Mutating a nanobody against a DUF424 family protein

The target is a DUF424 family protein from the TACK group, possibly a single domain of it: MTEEKKYIVRVISAPHYKIVNVCDEEVFGLTLEEGGLVIRISKEFYEGERVGEDELLKILKESSIINLTGERCVSLAINRGFAHKDAVKKVKSVPFLMIFKFTRW

The starting nanobody, numbered sequentially rather than by an antibody scheme: QVQLVESGGGVVQPGRSLRLSCAASGSIRGILSLGWYRQAPGKQRELVASIDLIGGTTNYADSVKGRFTISRDNSKNTMYLQMNSLKPEDTAVYYCYAFKLTFKDIGIIEAKYYWGQGTQVTVSS

Modelled complex:
């Protein structure tokens, strides 16, 4: 095991809500293209603080809405019970996961 | 693209009341919260009152609790701020806001504020 692998986390706070956009460090800035679909893991959306796993987990627990991009952060969220694997979508083998922590009526 | 239009501001004496309105139009699906901020000259914009549309709760700044009431009329897409027992310290431009989600692409959600243009409230003798 080398250095601790990092995640890029952008937090958006509003009254009643905290939204977080997360990607694995290694996928930041990539453009993914598949079947006419083009997705950019863009600086404008994802640029934020670089954090380790422990801090990421704390942020995920405190957040209302979570965007996750990349194998490591998506696997972490599933293994720690934030979401089910059936919610994952992939583009060029890169997983994407959206998590909503809303109470239903 | 949500458009918000405030109205109801004005000049009043201390102790009097005003009712602000905020009419919403455009794409209103995906709004998570609505509310009011205010900004006095030389100060930062501060939260006054908010409604969580999903959880159904409301928040008020300590300085306005018991005096101000936020409410909605869903049939008119209009939010209100009833401001009672107004004080000179309440003088500010009042902005309504909407905090809204939009799905962009597969697996991506954008969340951002939409703001009205503001309405002036002045409390002076």
């Amino acid at each position: 095991m080398t250095e601790e692998k990092k995640y890029i986390v952008r937090v958006i706070s509003a009254p009643h809500y905290k939204i977080v956009n997360v990607c694995d460090e290694e996928v930041f800035g990539l453009t993914l293209e598949e079947g006419g679909l083009v997705i950019r893991i863009s600086k404008e959306f994802y640029e934020g603080e670089r954090v380790g796993e422990d801090e990421l987990l704390k942020i995920l627990k405190e957040s209302s809405i979570i965007n996750l991009t990349g194998e490591r952060c998506v696997s972490l969220a599933i293994n720690r019970g934030f979401a089910h694997k059936d919610a994952v979508k992939k583009v060029k083998s890169v997983p994407f996961l959206m998590i909503f922590k809303f109470t239903r009526w | 693209q949500v458009q918000l239009v405030e109205s109801g501001g004005g000049v009043v004496q201390p102790g009097r009341s005003l009712r602000l309105s905020c009419a919403a139009s455009g794409s209103i699906r995906g709004i998570l919260s609505l509310g009011w901020y205010r900004q006095a000259p030389g100060k930062q914009r501060e939260l006054v009152a908010s409604i969580d549309l999903i959880g159904g709760t409301t928040n008020y700044a300590d300085s306005v609790k018991g005096r101000f009431t936020i409410s909605r009329d869903n049939s008119k897409n209009t939010m209100y701020l009833q401001m009672n027992s107004l004080k000179p310290e309440d003088t500010a431009v009042y902005y309504c806001y909407a905090f809204k989600l939009t799905f962009k692409d597969i697996g991506i959600i954008e969340a951002k504020y939409y703001w009205g243009q503001g309405t002036q409230v002045t409390v002076s003798s």

All structures and changes in binding described here are predictions, not measurements.

1. The binder's Ile51, in CDR2, only grazes target His16, while its Ala111, in CDR3, rests against target Ile19. What does Ile51Ser/Ala111Leu do? Result: The variant is predicted to bind far worse and is dropped. It cannot be placed reliably on the target. Leucine may crowd Ile19, or serine may remove hydrophobic support within the nanobody.

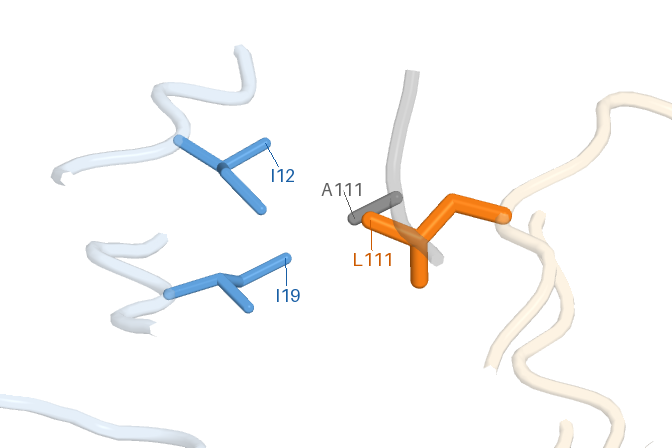
Ala111Leu beside target Ile12 and Ile19, with the old side chain gray, the new one orange and target residues blue. Each close-up shows one of several predicted models, with close polar atoms joined by dashes; the text goes by what most predictions agree on, which may be fewer bonds.

2. In CDR2, Ser50 hydrogen-bonds to target His16. In CDR3, Ile109 lies against target Met98 and Phe100, and its backbone hydrogen-bonds to target Asn67. How does Ser50Ala/Ile109Leu fare? Result: The pair is predicted to diminish binding sharply and is set aside. No dependable complex emerges. Alanine lacks serine's hydrogen-bonding hydroxyl, a plausible cost, though leucine may contribute.

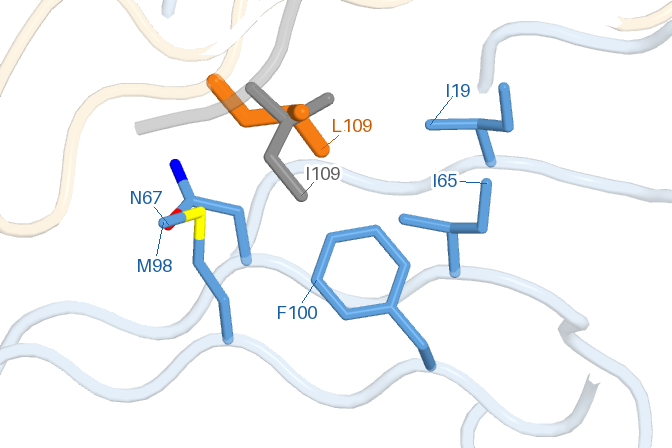
Ile109Leu among target Ile19, Ile65, Asn67, Met98 and Phe100.

3. The binder's Phe99, in CDR3, covers target Ile12, Ala14 and Ile19, and its Ile109 meets target Asn67, Met98 and Phe100. What follows from Phe99Arg/Ile109Phe? Result: Predicted binding is much worse, so the starting nanobody remains the working design. The variant's position is uncertain. Arginine's charge probably suits a hydrophobic patch poorly, and the larger ring at 109 could add crowding.

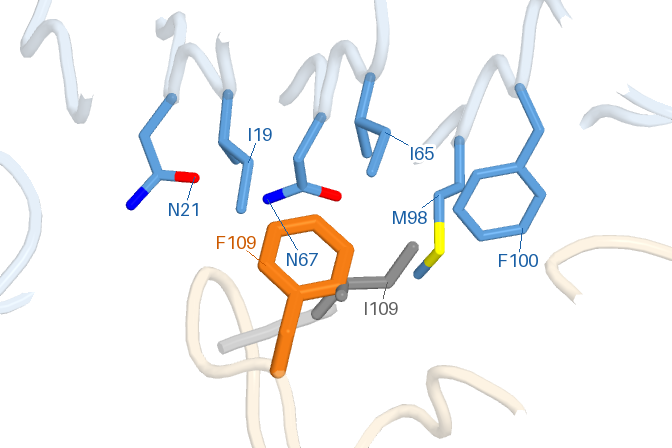
Ile109Phe near target Ile19, Asn21, Ile65, Asn67, Met98 and Phe100.

4. Ile51 and Thr58, both in CDR2, only brush target His16. Does Ile51Leu/Thr58Gly matter? Result: The variant is predicted to bind about as well as the working design and is not kept. Both new residues remain marginal to His16. Leucine presumably preserves the hydrophobic bulk at 51, and the threonine side chain seems dispensable.

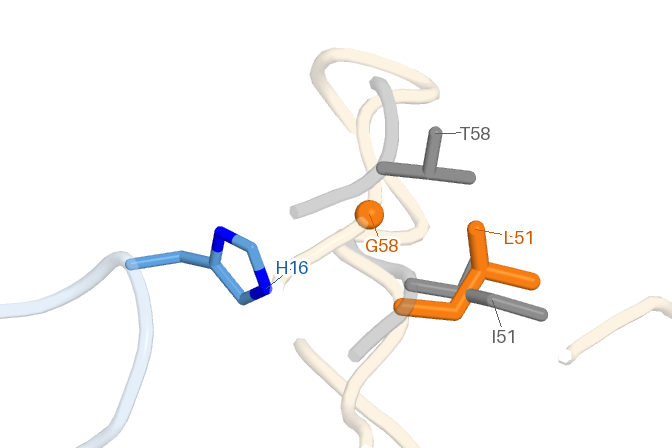
Ile51Leu/Thr58Gly near target His16.

5. Gly55 in CDR2 skims target Tyr17, and Phe103 in CDR3 leans on target Met98 and Phe100. What comes of Gly55Val/Phe103Ser? Result: These mutations are predicted to diminish binding greatly and are discarded. The model offers no trustworthy arrangement. Serine cannot cover hydrophobic surface as a ring does, and valine may strain a turn that needs glycine.

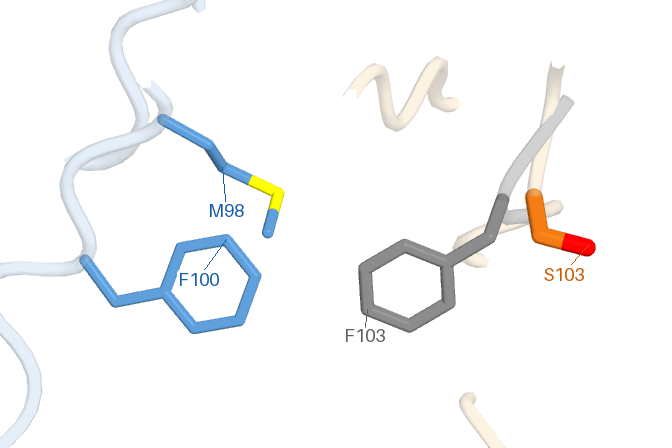
Phe103Ser beside target Met98 and Phe100.

6. Leu32 in CDR1 contacts target Tyr17 and Phe102, while Ile109 engages target Asn67, Met98 and Phe100. How does Leu32Phe/Ile109Thr compare? Result: Predicted binding is essentially unchanged, and the working design stays. The nanobody shifts, bringing Phe32 to target Phe100 and Thr109 to target Phe45. Its Leu47 and Asn59 reach target Trp105, but the contact from Leu47 to target Pro15 and the hydrogen bond from Ser50 to target His16 disappear. Gains and losses seem to balance.

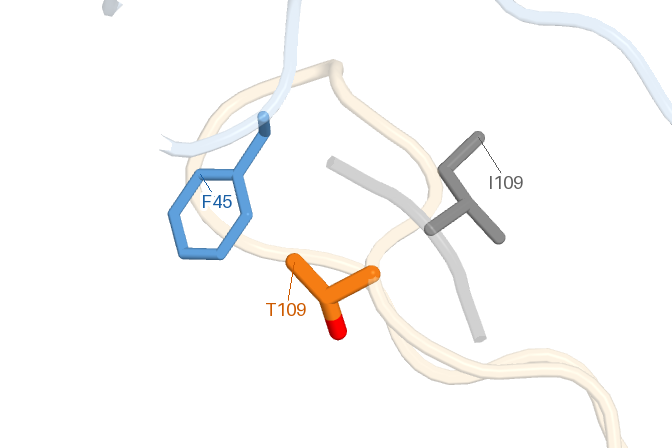
Ile109Thr near target Phe45, with the old binder laid onto the new pose.

7. In CDR2, Ile54 sits against target Tyr17 and Phe102, and Asn59 against target His16. What is the effect of Ile54Ala/Asn59Pro? Result: The variant is predicted to bind worse and is rejected. Its contacts cannot be assigned with confidence. Alanine probably covers less of the aromatic rings, while proline could distort the strand facing His16.

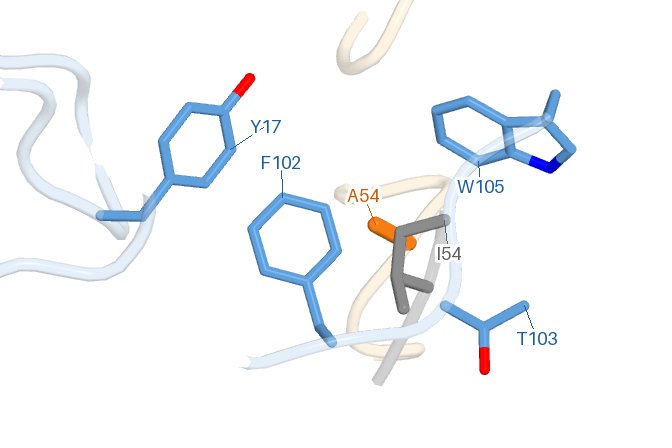
Ile54Ala with target Tyr17, Phe102, Thr103 and Trp105.

8. The binder's Gly55 lightly touches target Tyr17, and its Tyr97, at the base of CDR3, lightly touches target Pro15. Where does Gly55Asn/Tyr97Glu lead? Result: A large loss of binding is predicted, and neither mutation is kept. No convincing complex forms, and such faint original contacts do not explain the loss. The turn at 55 may again miss its glycine, or a charge at 97 may disturb local packing.

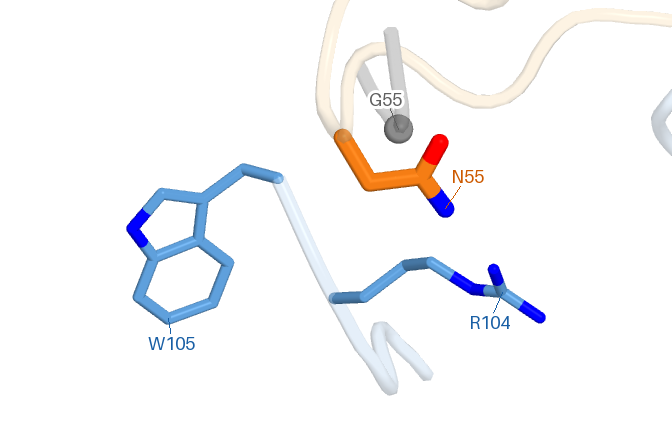
Gly55Asn near target Arg104 and Trp105.

9. Ile51 and Thr57 of CDR2 lie at the fringe of target His16. What happens with Ile51Phe/Thr57Pro? Result: The pair is predicted to diminish binding and is left behind. The binding geometry is unresolved. With little direct contact to lose, a bulky ring or a rigid proline may be reshaping CDR2 itself.

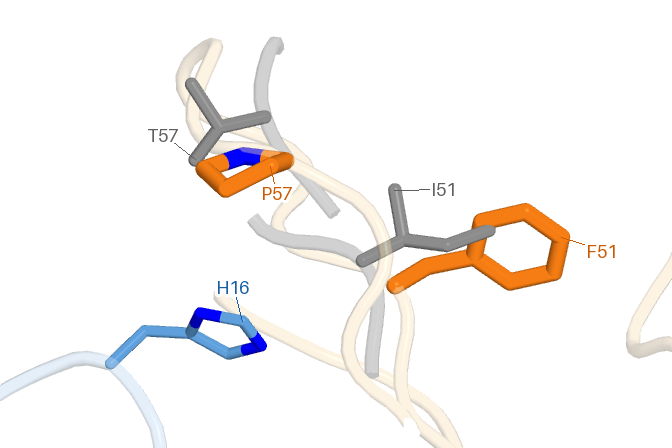
Ile51Phe/Thr57Pro near target His16.

10. Within CDR3, Phe99 contacts target Ile12, Ala14 and Ile19, and Tyr113 contacts target Ala14 and Pro15. What does Phe99His/Tyr113Gln bring? Result: The variant is predicted to bind much worse, leaving the working design in place. Its placement is unreliable. Both replacements are more polar, and, as with arginine at 99, this nonpolar stretch of the target probably offers them little.

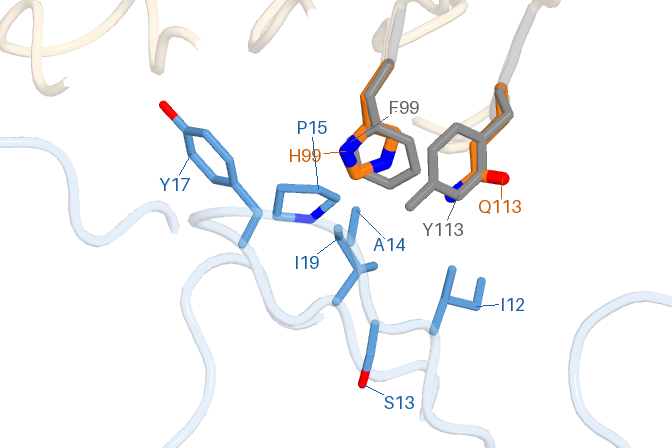
Phe99His/Tyr113Gln along target Ile12, Ala14, Pro15 and Ile19, with the variant laid onto the earlier design's pose.

11. The binder's Leu32 nestles against target Tyr17 and Phe102, and its Tyr113 against target Ala14 and Pro15. How do the larger side chains of Leu32Phe/Tyr113Trp fare? Result: They are predicted to diminish binding strongly and are dropped. No clear binding mode appears. Phe32 was tolerated in variant 6, which casts suspicion on tryptophan's bulk, but that variant had a different second mutation and a shifted pose.

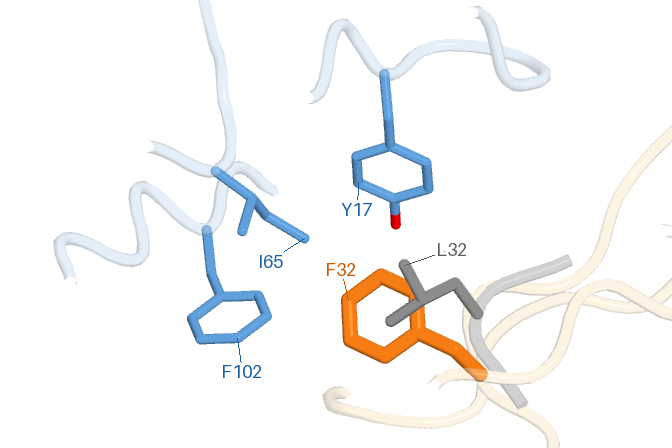
Leu32Phe beside target Tyr17, Ile65 and Phe102.

12. In CDR3, Asp105 touches target Ile39 and Ala111 touches target Ile19. What does Asp105Asn/Ala111Gly change? Result: Little difference in binding is predicted, so the pair is not adopted. Asn105 has no lasting target contact, and Gly111 just skirts target Ile12 and Ile19. The binder's Gly107 gains backbone hydrogen bonds to target Tyr46 and Asn67, while its Ile109 loses the one to Asn67. The loop apparently trades one set of contacts for a comparable set.

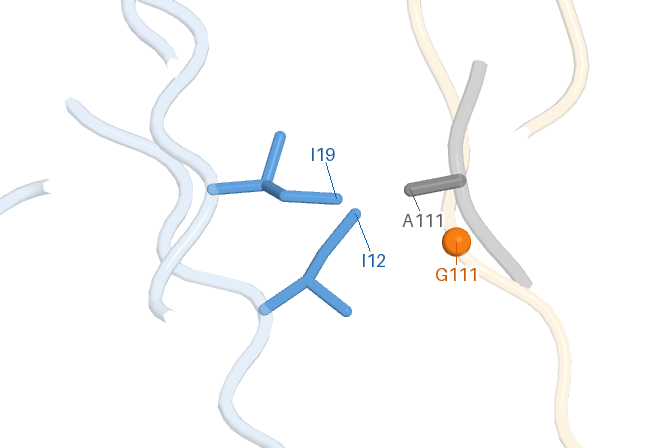
Ala111Gly beside target Ile12 and Ile19.

13. Gly30 in CDR1 makes no consistent contact with the target, and Thr57 in CDR2 grazes target His16. What is the outcome of Gly30Asn/Thr57Gly? Result: The variant is predicted to bind better and becomes the working design. Asn30 reaches target Trp105 and Gly57 stays marginal to His16, while the binder's Leu32 leaves target Phe102. The new contact may help, or glycine may relax the CDR2 turn; their shares cannot be separated.

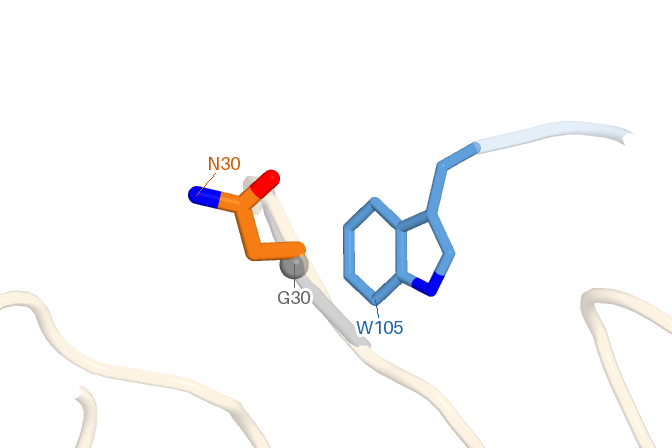
Gly30Asn beside target Trp105.

14. The binder's Ser50 now touches target Pro15 as well as hydrogen-bonding to target His16, which its Gly57 brushes. How does Ser50Tyr/Gly57Asn perform? Result: Binding is predicted to be far worse, and the variant is discarded. It has no well-defined position on the target. Tyrosine is probably too long to reproduce serine's hydrogen bond, which alanine could not make either, though losing Gly57 may also matter.

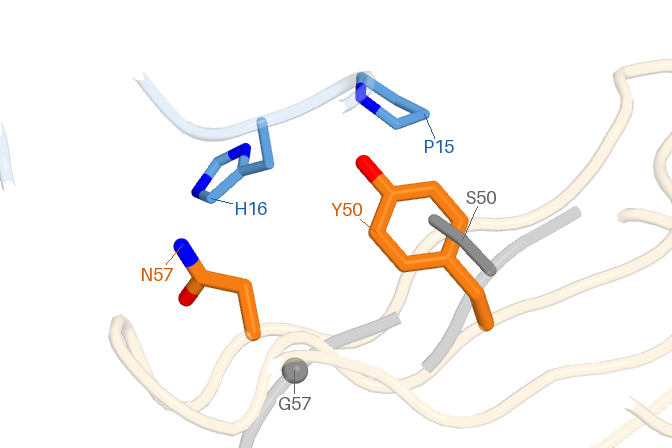
Ser50Tyr/Gly57Asn near target Pro15 and His16.

15. In CDR3, Ile106 rests on target Lys89, while Ile109 still lies against target Met98 and Phe100 with its backbone bonded to target Asn67. What do the isomer swaps Ile106Leu/Ile109Leu do? Result: They are predicted to diminish binding and are not kept. Leu106 meets target Leu37, Ile39 and Val91, and Leu109 retains the old contacts. However, the binder's Asn30, Leu32 and Leu101 all lose target Trp105. Altered branching may nudge the loops, although the local contacts do not explain the decline.

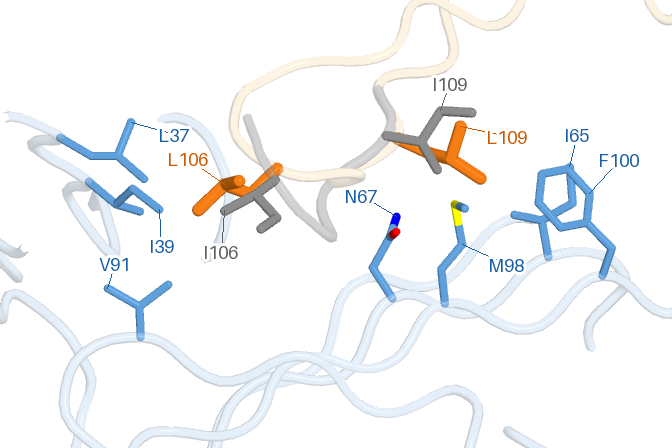
Ile106Leu/Ile109Leu among target Leu37, Ile39, Asn67, Val91, Met98 and Phe100.

16. Ser33 in CDR1 lies loosely beside target Pro15, His16 and Tyr17, and Ile51 in CDR2 beside His16. What results from Ser33Gly/Ile51Arg? Result: The variant is predicted to bind far worse and is abandoned. No credible complex is modelled. Of the replacements at 51, only leucine has appeared in a tolerated variant, suggesting a structural need for a medium-sized aliphatic side chain, although each came with another mutation.

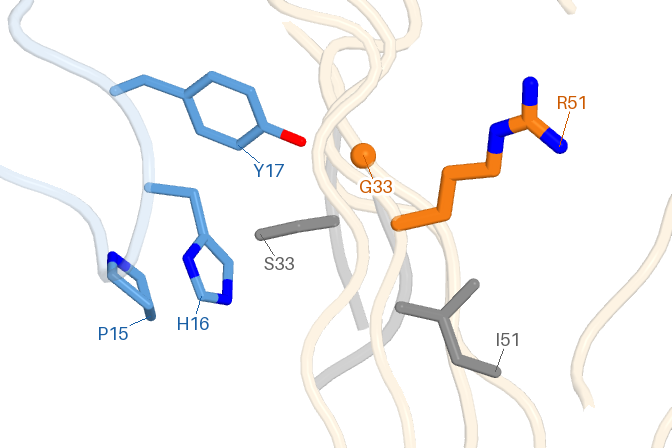
Ser33Gly/Ile51Arg near target Pro15, His16 and Tyr17.

17. Along CDR3, Ile106 contacts target Lys89, and Ile108 contacts target Phe45 and Phe96. What does Ile106Leu/Ile108Gly do? Result: The pair is predicted to boost binding greatly, giving a new working design. Leu106 lies against target Ile39, Lys89 and Phe96, while Gly108 passes lightly by target Asn21, Phe45, Tyr46, Asn67 and Met98. The binder's Phe103 reaches target Phe45, and its Ser33 hydrogen-bonds to the backbone of target Pro15. Asn30 loses target Trp105, so that contact seems inessential. Glycine plausibly lets the loop resettle, with Leu106 and Phe103 taking over the rings Ile108 covered. Leu106 also appeared in variant 15, so its value may depend on its neighbors.

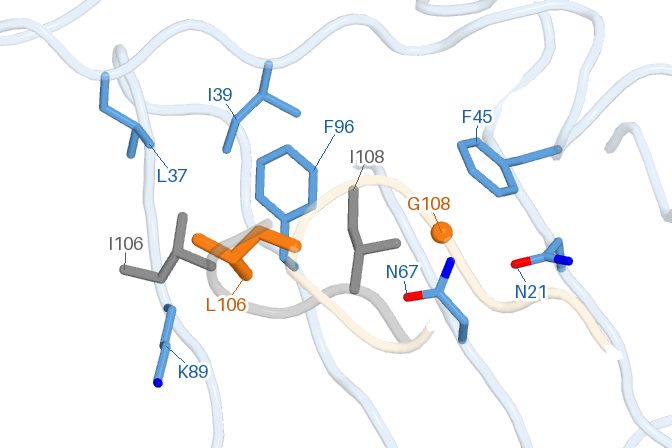
Ile106Leu/Ile108Gly among target Asn21, Ile39, Phe45, Asn67, Lys89 and Phe96.

18. In CDR3, Asp105 now only skims target Met98, while Glu110 forms a salt bridge with target Arg10 and touches target Phe45. How does Asp105Gly/Glu110Asp compare? Result: Binding is predicted to stay about level, and the working design stands. Gly105 remains peripheral. Asp110 keeps both contacts but sits near the like charge of target Glu44. The preserved salt bridge may explain why so little changes.

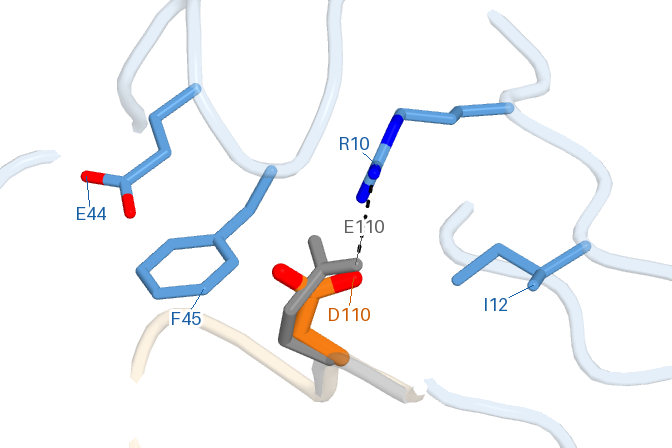
Glu110Asp with target Arg10, Ile12, Glu44 and Phe45.

The best design is variant 17, which carries Gly30Asn/Thr57Gly/Ile106Leu/Ile108Gly and is predicted to bind far better than the starting nanobody, with a confidently modelled interface: QVQLVESGGGVVQPGRSLRLSCAASGSIRNILSLGWYRQAPGKQRELVASIDLIGGGTNYADSVKGRFTISRDNSKNTMYLQMNSLKPEDTAVYYCYAFKLTFKDLGGIEAKYYWGQGTQVTVSS

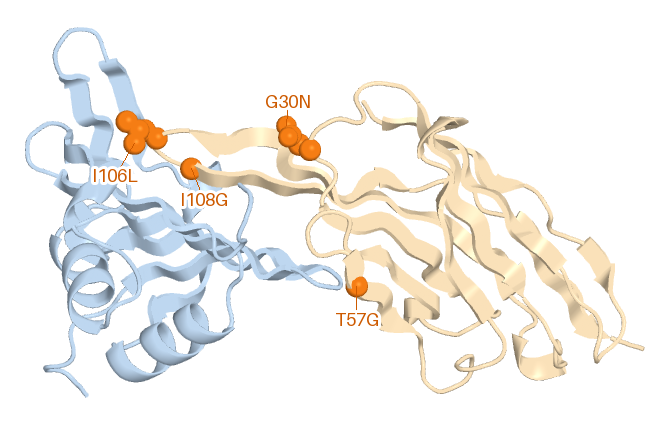
The final complex, with the target pale blue, the binder pale orange and side chains that differ from the start as orange spheres.

What does this target want from a binder? Since every variant pairs two mutations, single-position preferences are inferences. Around target Pro15, His16 and Tyr17, the predictions favor small hydrogen-bonding side chains at the binder's Ser33, Ser50 and Asp52, flanked by hydrophobic Leu32, Leu47 and Ile54. Over target Ile12, Ala14 and Ile19, they favor the rings of Phe99 and Tyr113.

For the rest of CDR3, they favor a flexible Gly108 with hydrophobic neighbors: Phe103 on target Phe45, Leu106 against target Ile39, Lys89 and Phe96, and Ile109 against target Ile19 and Met98, its backbone now bonded to target Asn21. The binder's Lys104 lies across target Met98 and Phe100, and an acidic residue at 110, either glutamate or aspartate, pairs with target Arg10.

The predictions argue against polar or charged replacements for the binder's Phe99 and Phe103, extra bulk at 50, 111 or 113, and proline in CDR2. They also favor keeping Gly55 and an isoleucine or leucine at 51, even though these positions hardly meet the target.